The starting design was an 84-residue helical minibinder, set against a Rossmann fold domain-containing protein from Erythrobacter sp. Every structure and binding outcome here came from computation, not measurement.

Target: MALAQYQVSELPESPLEASAAFFAEHLDAARSVACGGDLLIILPSAGPDHAEWRQAVARDMARDAAPSRVNVIGAGDQAQKETLIRYLADAKGVTGHYSQTND

Starting design: QSESSESERERRRRERAEELIKQAVGFLRFLKKNGISQEGESSEDKEDIVENIMYQILADEGDDRYDADFFKELLKLYEEEMSQ

This is the structural model for those sequences.
């Protein structure tokens, strides 16, 4: 089964504004995709001050969409992004996870 | 026969749990090997990982109730796999 991708091109730089924007602009669409199967949410690269809200999104959306998997990545390095997408497509035990690529 | 069917169901659940836990731990090792998650980066709480796997299995079985005994079993499997 193919892994659906929901890509977010831009978010505000501060964690509070970024999380607010994600919930306001993307949550409903992402939940709709997750109803149909496994989902990877791809966010812009961000520093560690974004990790908590991003991990909470991954955890809570995965619980909401079970048995669909939902994972989140912060995509900086393109090669690492592509490698993660390939790995996550087949890793049925990986759900509710947030990771940030280098860069 | 019904007892055999229940024992087979328990075996399948356990095999599913072991497979999913191995994949979850394997992913953490994959991230480390590829330099994607460095030490000190906020990674997933092991309890959150295990709880999400529990709900995934239970949802596949048509059950959405929290199962504390199953959670503890999964947490043990996770910790054993991490120690490998």
């Amino acid at each position: 089964m193919a892994l659906a991708q929901y890509q977010v091109s831009e978010l505000p730089e501060s964690p509070l504004e970024a999380s607010a924007a994600f919930f306001a602009e993307h949550l409903d669409a992402a939940r709709s995709v997750a109803c149909g199967g496994d989902l990877l949410i791809i966010l812009p690269s961000a520093g560690p001050d974004h990790a908590e809200w991003r991990q909470a999104v991954a955890r809570d959306m995965a619980r909401d969409a079970a048995p669909s998997r939902v994972n989140v990545i912060g995509a900086g390095d393109q090669a690492q992004k592509e490698t993660l997408i390939r790995y996550l497509a087949d890793a049925k035990g990986v759900t509710g996870h947030y990771s940030q690529t280098n860069d | 026969q019904s007892e055999s069917s229940e024992s087979e169901r328990e075996r399948r659940r356990r095999e599913r749990a072991e497979e999913l836990i191995k994949q979850a731990v394997g992913f953490l090792r994959f991230l480390k090997k590829n330099g994607i998650s460095q030490e000190g980066e906020s990674s997933e709480d092991k309890e959150d990982i295990v709880e999400n796997i529990m709900y995934q299995i239970l949802a596949d079985e048509g059950d959405d109730r929290y199962d504390a005994d199953f959670f503890k079993e999964l947490l043990k499997l996770y910790e054993e796999e991490m120690s490998q």

The binder's first helix laid F27 among target L84, Y87, L88, V94 and H97, with F30 alongside. Its second helix paired D48 and E51 with target arginines. Below, residues are the binder's unless marked as the target's. Each variant was built from the working design, the best so far, and compared with it.

## Variant 1

E15R/E41K/Q56R lowered predicted binding. Q56 had hydrogen-bonded to the backbone of target K92. Arginine kept that bond but came close to the like charge of target R69, a possible source of repulsion. Positions 15 and 41 made no lasting contact.

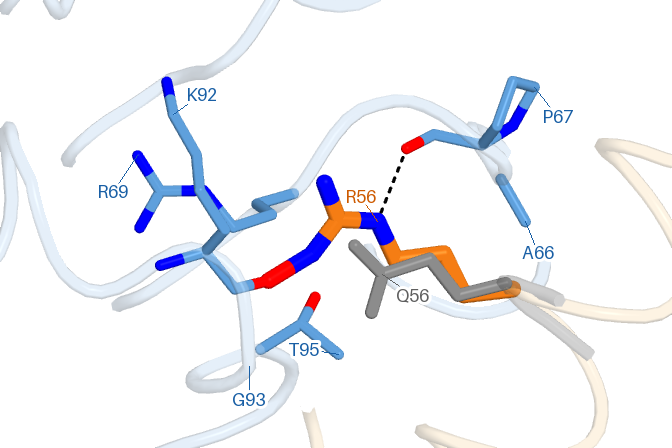
Q56R near target P67, R69 and K92, with the old side chain gray, the new one orange and target residues blue. In every panel, a dashed line is a polar contact in that particular model; the text follows the consensus of the predictions, so the two can differ.

## Variant 2

Q23Y/S43Q/A59F was expected to bind more weakly than the working design. Tyrosine rested against target A91 and K92 but gave up glutamine's hydrogen bonds to the backbone of target K92 and G93. F59 lost alanine's contact with target P67. Either loss could have mattered.

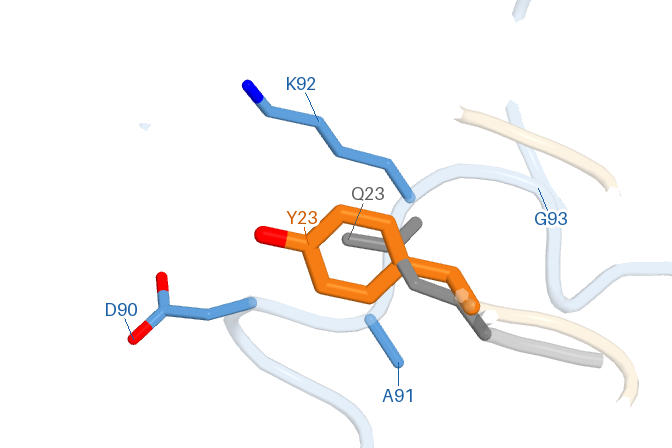
Q23Y beside target A91, K92 and G93.

## Variant 3

The modelled interface of F30K/L31Q/D48M was worse. K30 no longer reached target T83, and uncharged M48 could not keep the salt bridges to target R59 and R63. A new hydrogen bond from Q31 to target S99 apparently did not compensate.

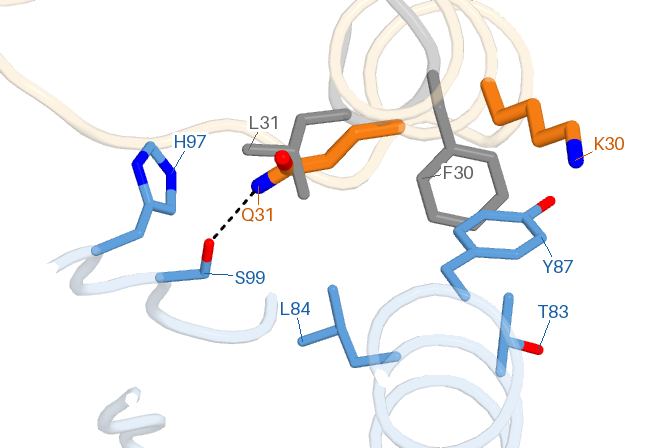
L31Q and F30K with target T83, L84, Y87 and S99.

## Variant 4

For F27G/E41D/E44M, the prediction was a large decrease in binding. Glycine removed the ring from the hydrophobic patch around target L84, L88 and V94, probably leaving it poorly covered. D41 also approached the like charge of target E52, while M44 gained packing against target Q55, G96 and H97.

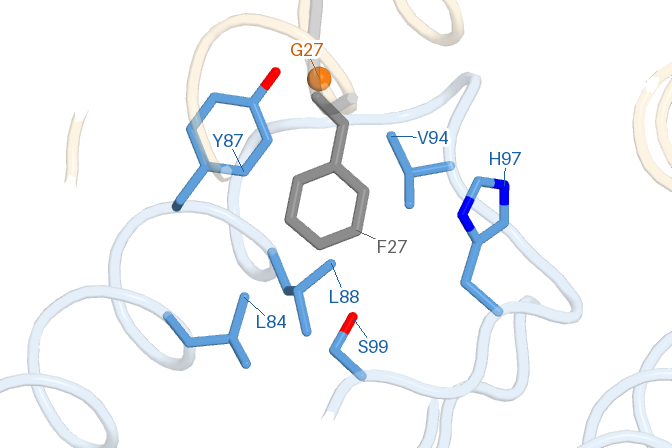
F27G among target L84, Y87, L88 and V94.

## Variant 5

F27G/E51Y/Y55H was expected to show far weaker binding. It removed the same ring, along with the charge that had paired E51 with target R63. The binder could not be placed reliably, so no new contacts could be interpreted.

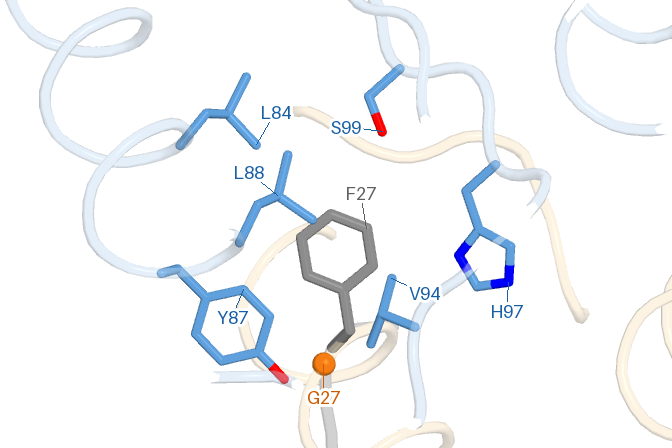
F27G with target Y87, V94 and H97.

## Variant 6

The computed interface of G26Q/F27R/G35P/E44V was far worse. Again its placement was uncertain. Arginine would plausibly suit the hydrophobic site of F27 poorly, but two glycines whose backbones had bonded to target Y87 and N102 were also replaced.

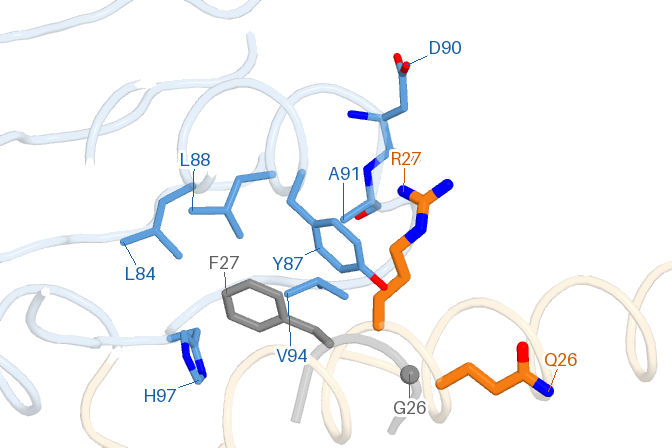
F27R and G26Q near target Y87, L88 and V94.

## Variant 7

Predicted binding fell with Q38N/N52W/A59L/D60Y. Tryptophan spread across target R59, A62, R63, T95 and G96, trading asparagine's hydrogen bond to target R63 for one to the backbone of target T95. Positions 59 and 60 both lost target P67, so broader packing at one site came with losses nearby.

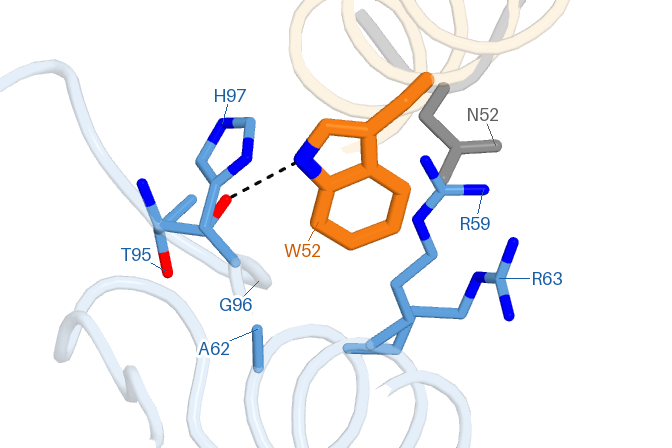
N52W near target R59, R63 and T95, with the old binder laid onto the new pose.

## Variant 8

L20Y/F27V/Y55Q/A59W was predicted to bind far more weakly. Of the patch phenylalanine had covered, valine reached only target Y87, suggesting that hydrophobicity without size was insufficient. Q55 also lost tyrosine's packing against target R63.

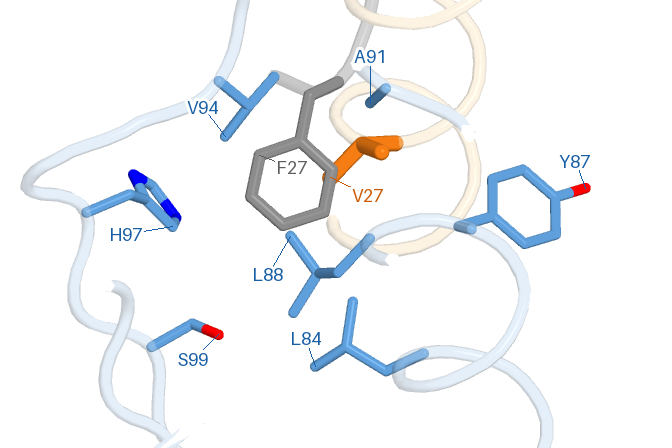
F27V facing target L84, Y87, L88 and V94.

## Variant 9

A24D/F27M/E51V gave a much poorer modelled interface. Methionine retained target Y87, L88 and V94 but missed target L84 and H97, perhaps an incomplete substitute for a flat ring. D24 gained a hydrogen bond to target H97, while V51 forfeited the salt bridge to target R63.

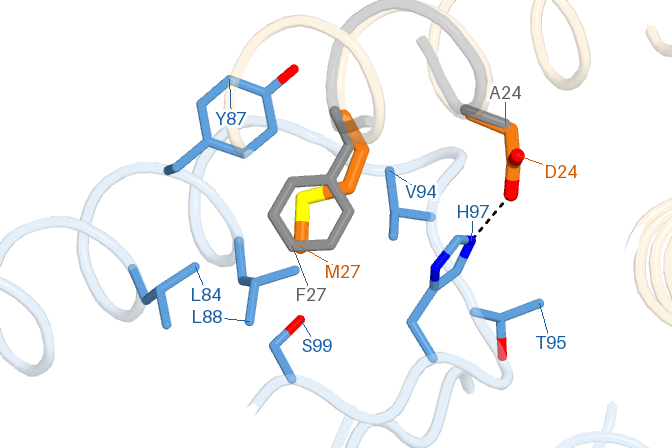
F27M and A24D beside target Y87, V94 and H97.

## Variant 10

The computed change for R16Y/F30N/I36F/N52S was a decrease in binding. F36 extended isoleucine's packing to target T83 and Y87, but N30 lost target T83 and S52 lost the hydrogen bond to target R63. F27 also came away from target L84, so the added ring may have disturbed its neighbours.

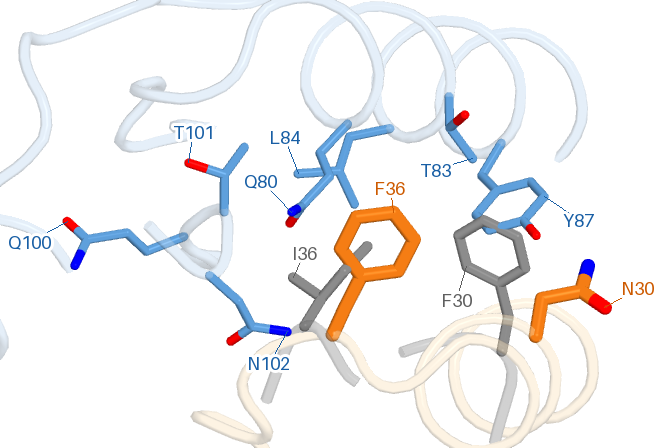
I36F and F30N with target Q80, T83, L84 and Y87.

## Variant 11

Much weaker binding was expected of Q23D/A24L/L31F. D23 kept the bonds to the backbone of target K92 and G93, L24 only grazed the target, as alanine had, and F31 settled against target L84 and S99. Q56 lost target P67, but the contacts did not explain so large a drop.

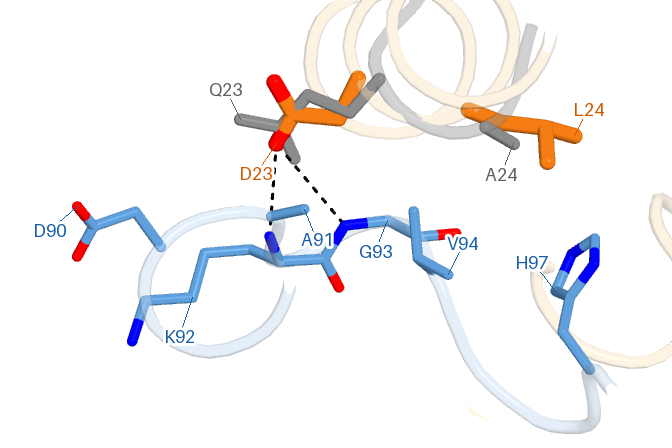
Q23D and A24L near target K92, G93 and V94.

## Variant 12

The predicted interface of L20M/A24S/E51M/I53E was worse. M20 preserved leucine's contacts, whereas M51 touched target R63 without the former salt bridge. E53 brought a charge near target G93 and V94 with no evident partner, another possible cost.

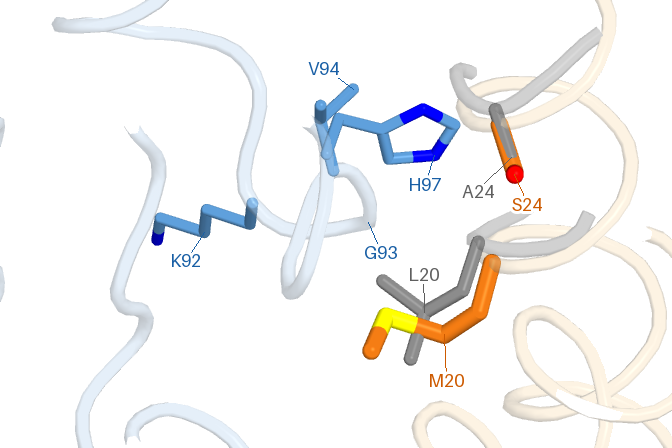
L20M and A24S beside target K92, G93 and V94.

## Variant 13

R16L/L20Y/E79D left predicted binding about unchanged. Tyrosine lay against target K92 and G93 as leucine had, suggesting room for a ring there. Neither L16 nor D79 held a contact. The starting sequence remained the working design.

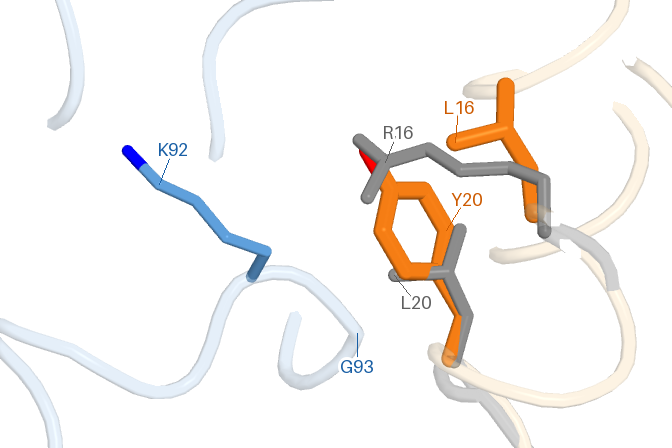
L20Y and R16L with target K92 and G93.

## Variant 14

L20F/F27E/S43G was expected to bind far more weakly. Glutamate hydrogen-bonded to target H97 but lost target L84 and L88, and a carboxylate was probably costly on this nonpolar patch. Farther off, D48 lost its salt bridges to target R59 and R63.

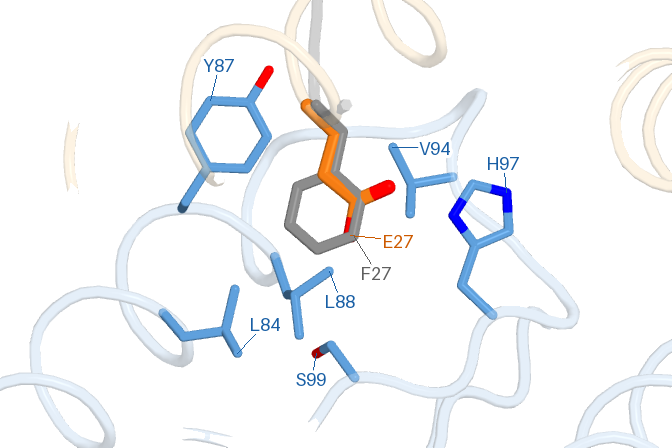
F27E among target L84, Y87, L88 and H97.

## Variant 15

The modelled interface of L20Y/L31R/S37K/K72Q was better, and this became the working design. Where L31 had only brushed the target, the longer, polar arginine hydrogen-bonded to target S99 and the backbone of target Y98. K37 bonded backbone to backbone with target Q100. Y20 kept leucine's contacts and Q72 stayed clear, so the new bonds to the target strand were the likeliest explanation, although no replacement was tested alone.

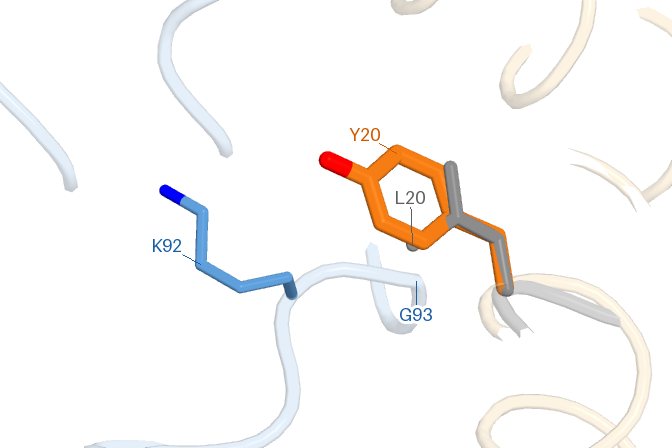
L20Y against target K92 and G93.

## Variant 16

A24G/E39D/Y55H decreased predicted binding. H55 still met target R63, D39 lost a glancing contact with target A51, and D48 no longer packed against target R59. These modest shifts explained little, though glycine may have destabilized the first helix.

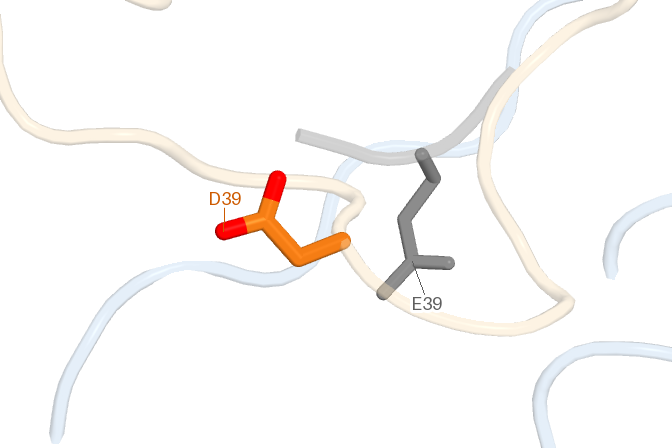
E39D, with the old binder laid onto the new pose and no target residue close enough to draw.

## Variant 17

R29K/E39F/D48E/Q56K was expected to bind on par with the working design, and was not kept. F39 gained packing around target P48 and A51, and E48 preserved the salt bridge to target R59. Lysine shifted position 56's hydrogen bond from the backbone of target K92 to that of target P67. The added contacts brought no clear net benefit.

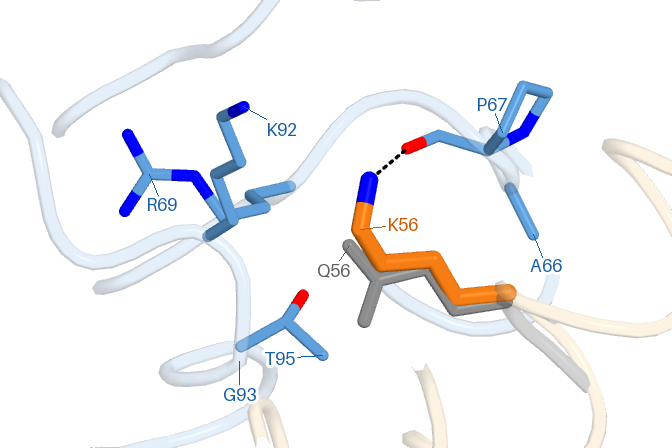
Q56K near target P67, R69 and K92.

## Variant 18

The computed interface of D48L/E51Q/I53M/Q56Y was worse. M53 and Y56 added packing, at target G93 and at target R69 and T95 respectively. However, neutralizing positions 48 and 51 removed the salt bridges to target R59 and R63, which probably outweighed those gains.

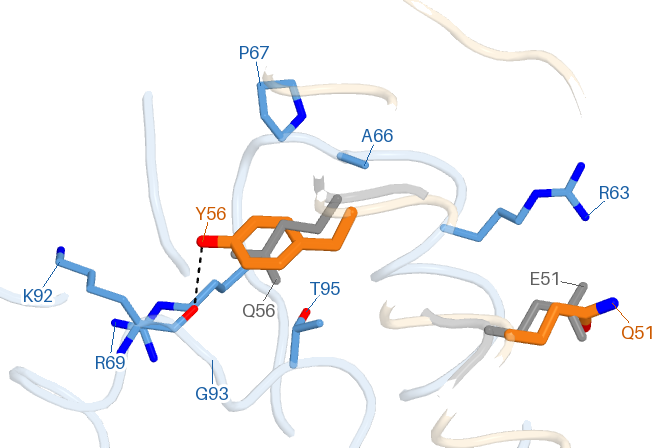
Q56Y and E51Q with target R63, P67, R69 and T95.

## Variant 19

K37S/E39D/Q56K increased predicted binding and was carried forward. The restored S37 kept the backbone pairing with target Q100 and added another hydrogen bond to that backbone. K56 bonded to the backbone of target P67 instead of target K92, and lay against target R69 without the close charge approach of R56. D39 made no lasting contact, while E41 and D60 picked up target P48 and P67 respectively. E39D and Q56K had each appeared without an overall gain, so the credit belonged to the combination.

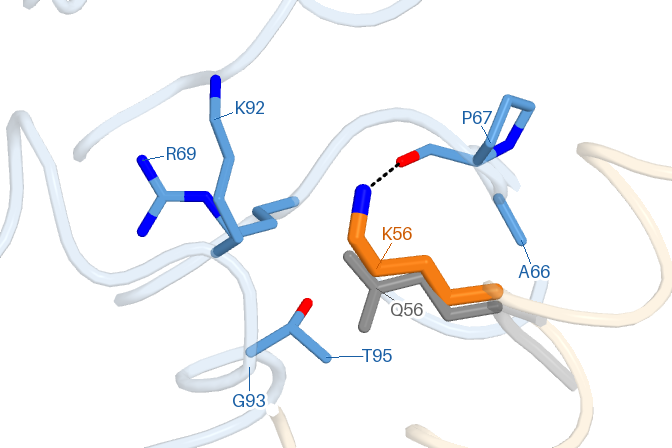
Q56K beside target A66, P67 and R69.

## What the predictions favored

Variant 19 was the best overall, carrying L20Y/L31R/E39D/Q56K/K72Q. Its interface was modelled with confidence, and its predicted binding was far better than the starting design's.

Final design: QSESSESERERRRRERAEEYIKQAVGFLRFRKKNGISQDGESSEDKEDIVENIMYKILADEGDDRYDADFFQELLKLYEEEMSQ

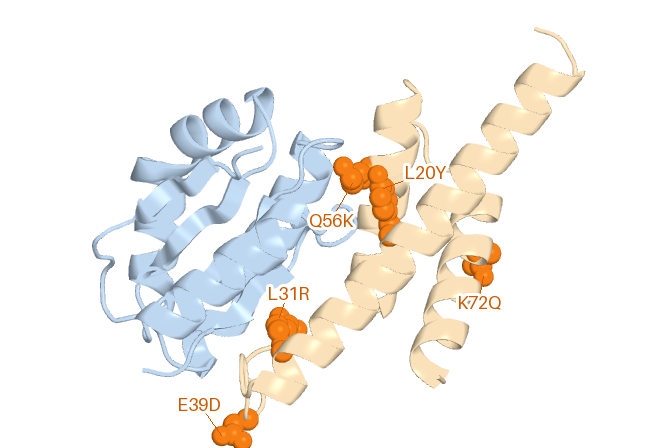
The final complex, with the target pale blue, the binder pale orange and side chains that differ from the start as orange spheres.

The predictions favored phenylalanine at position 27, covering target L84, Y87, L88, V94 and H97, with F30 beside it. Every variant that replaced F27 fared far worse, though each carried other replacements too. Around this core they favored hydrogen bonds: Q23 to the target K92–G93 backbone, R31 and S37 to the target Y98–Q100 strand, and, in the final combination, K56 to target P67. Acidic side chains at 48 and 51 suited target R59 and R63, while position 20 accepted leucine or tyrosine.

They argued against small, flexible or charged residues at 27, polar residues at 30, replacing A24, and neutralizing the acids that faced the target's arginines. Extra bulk was no dependable substitute for an existing hydrogen bond or salt bridge.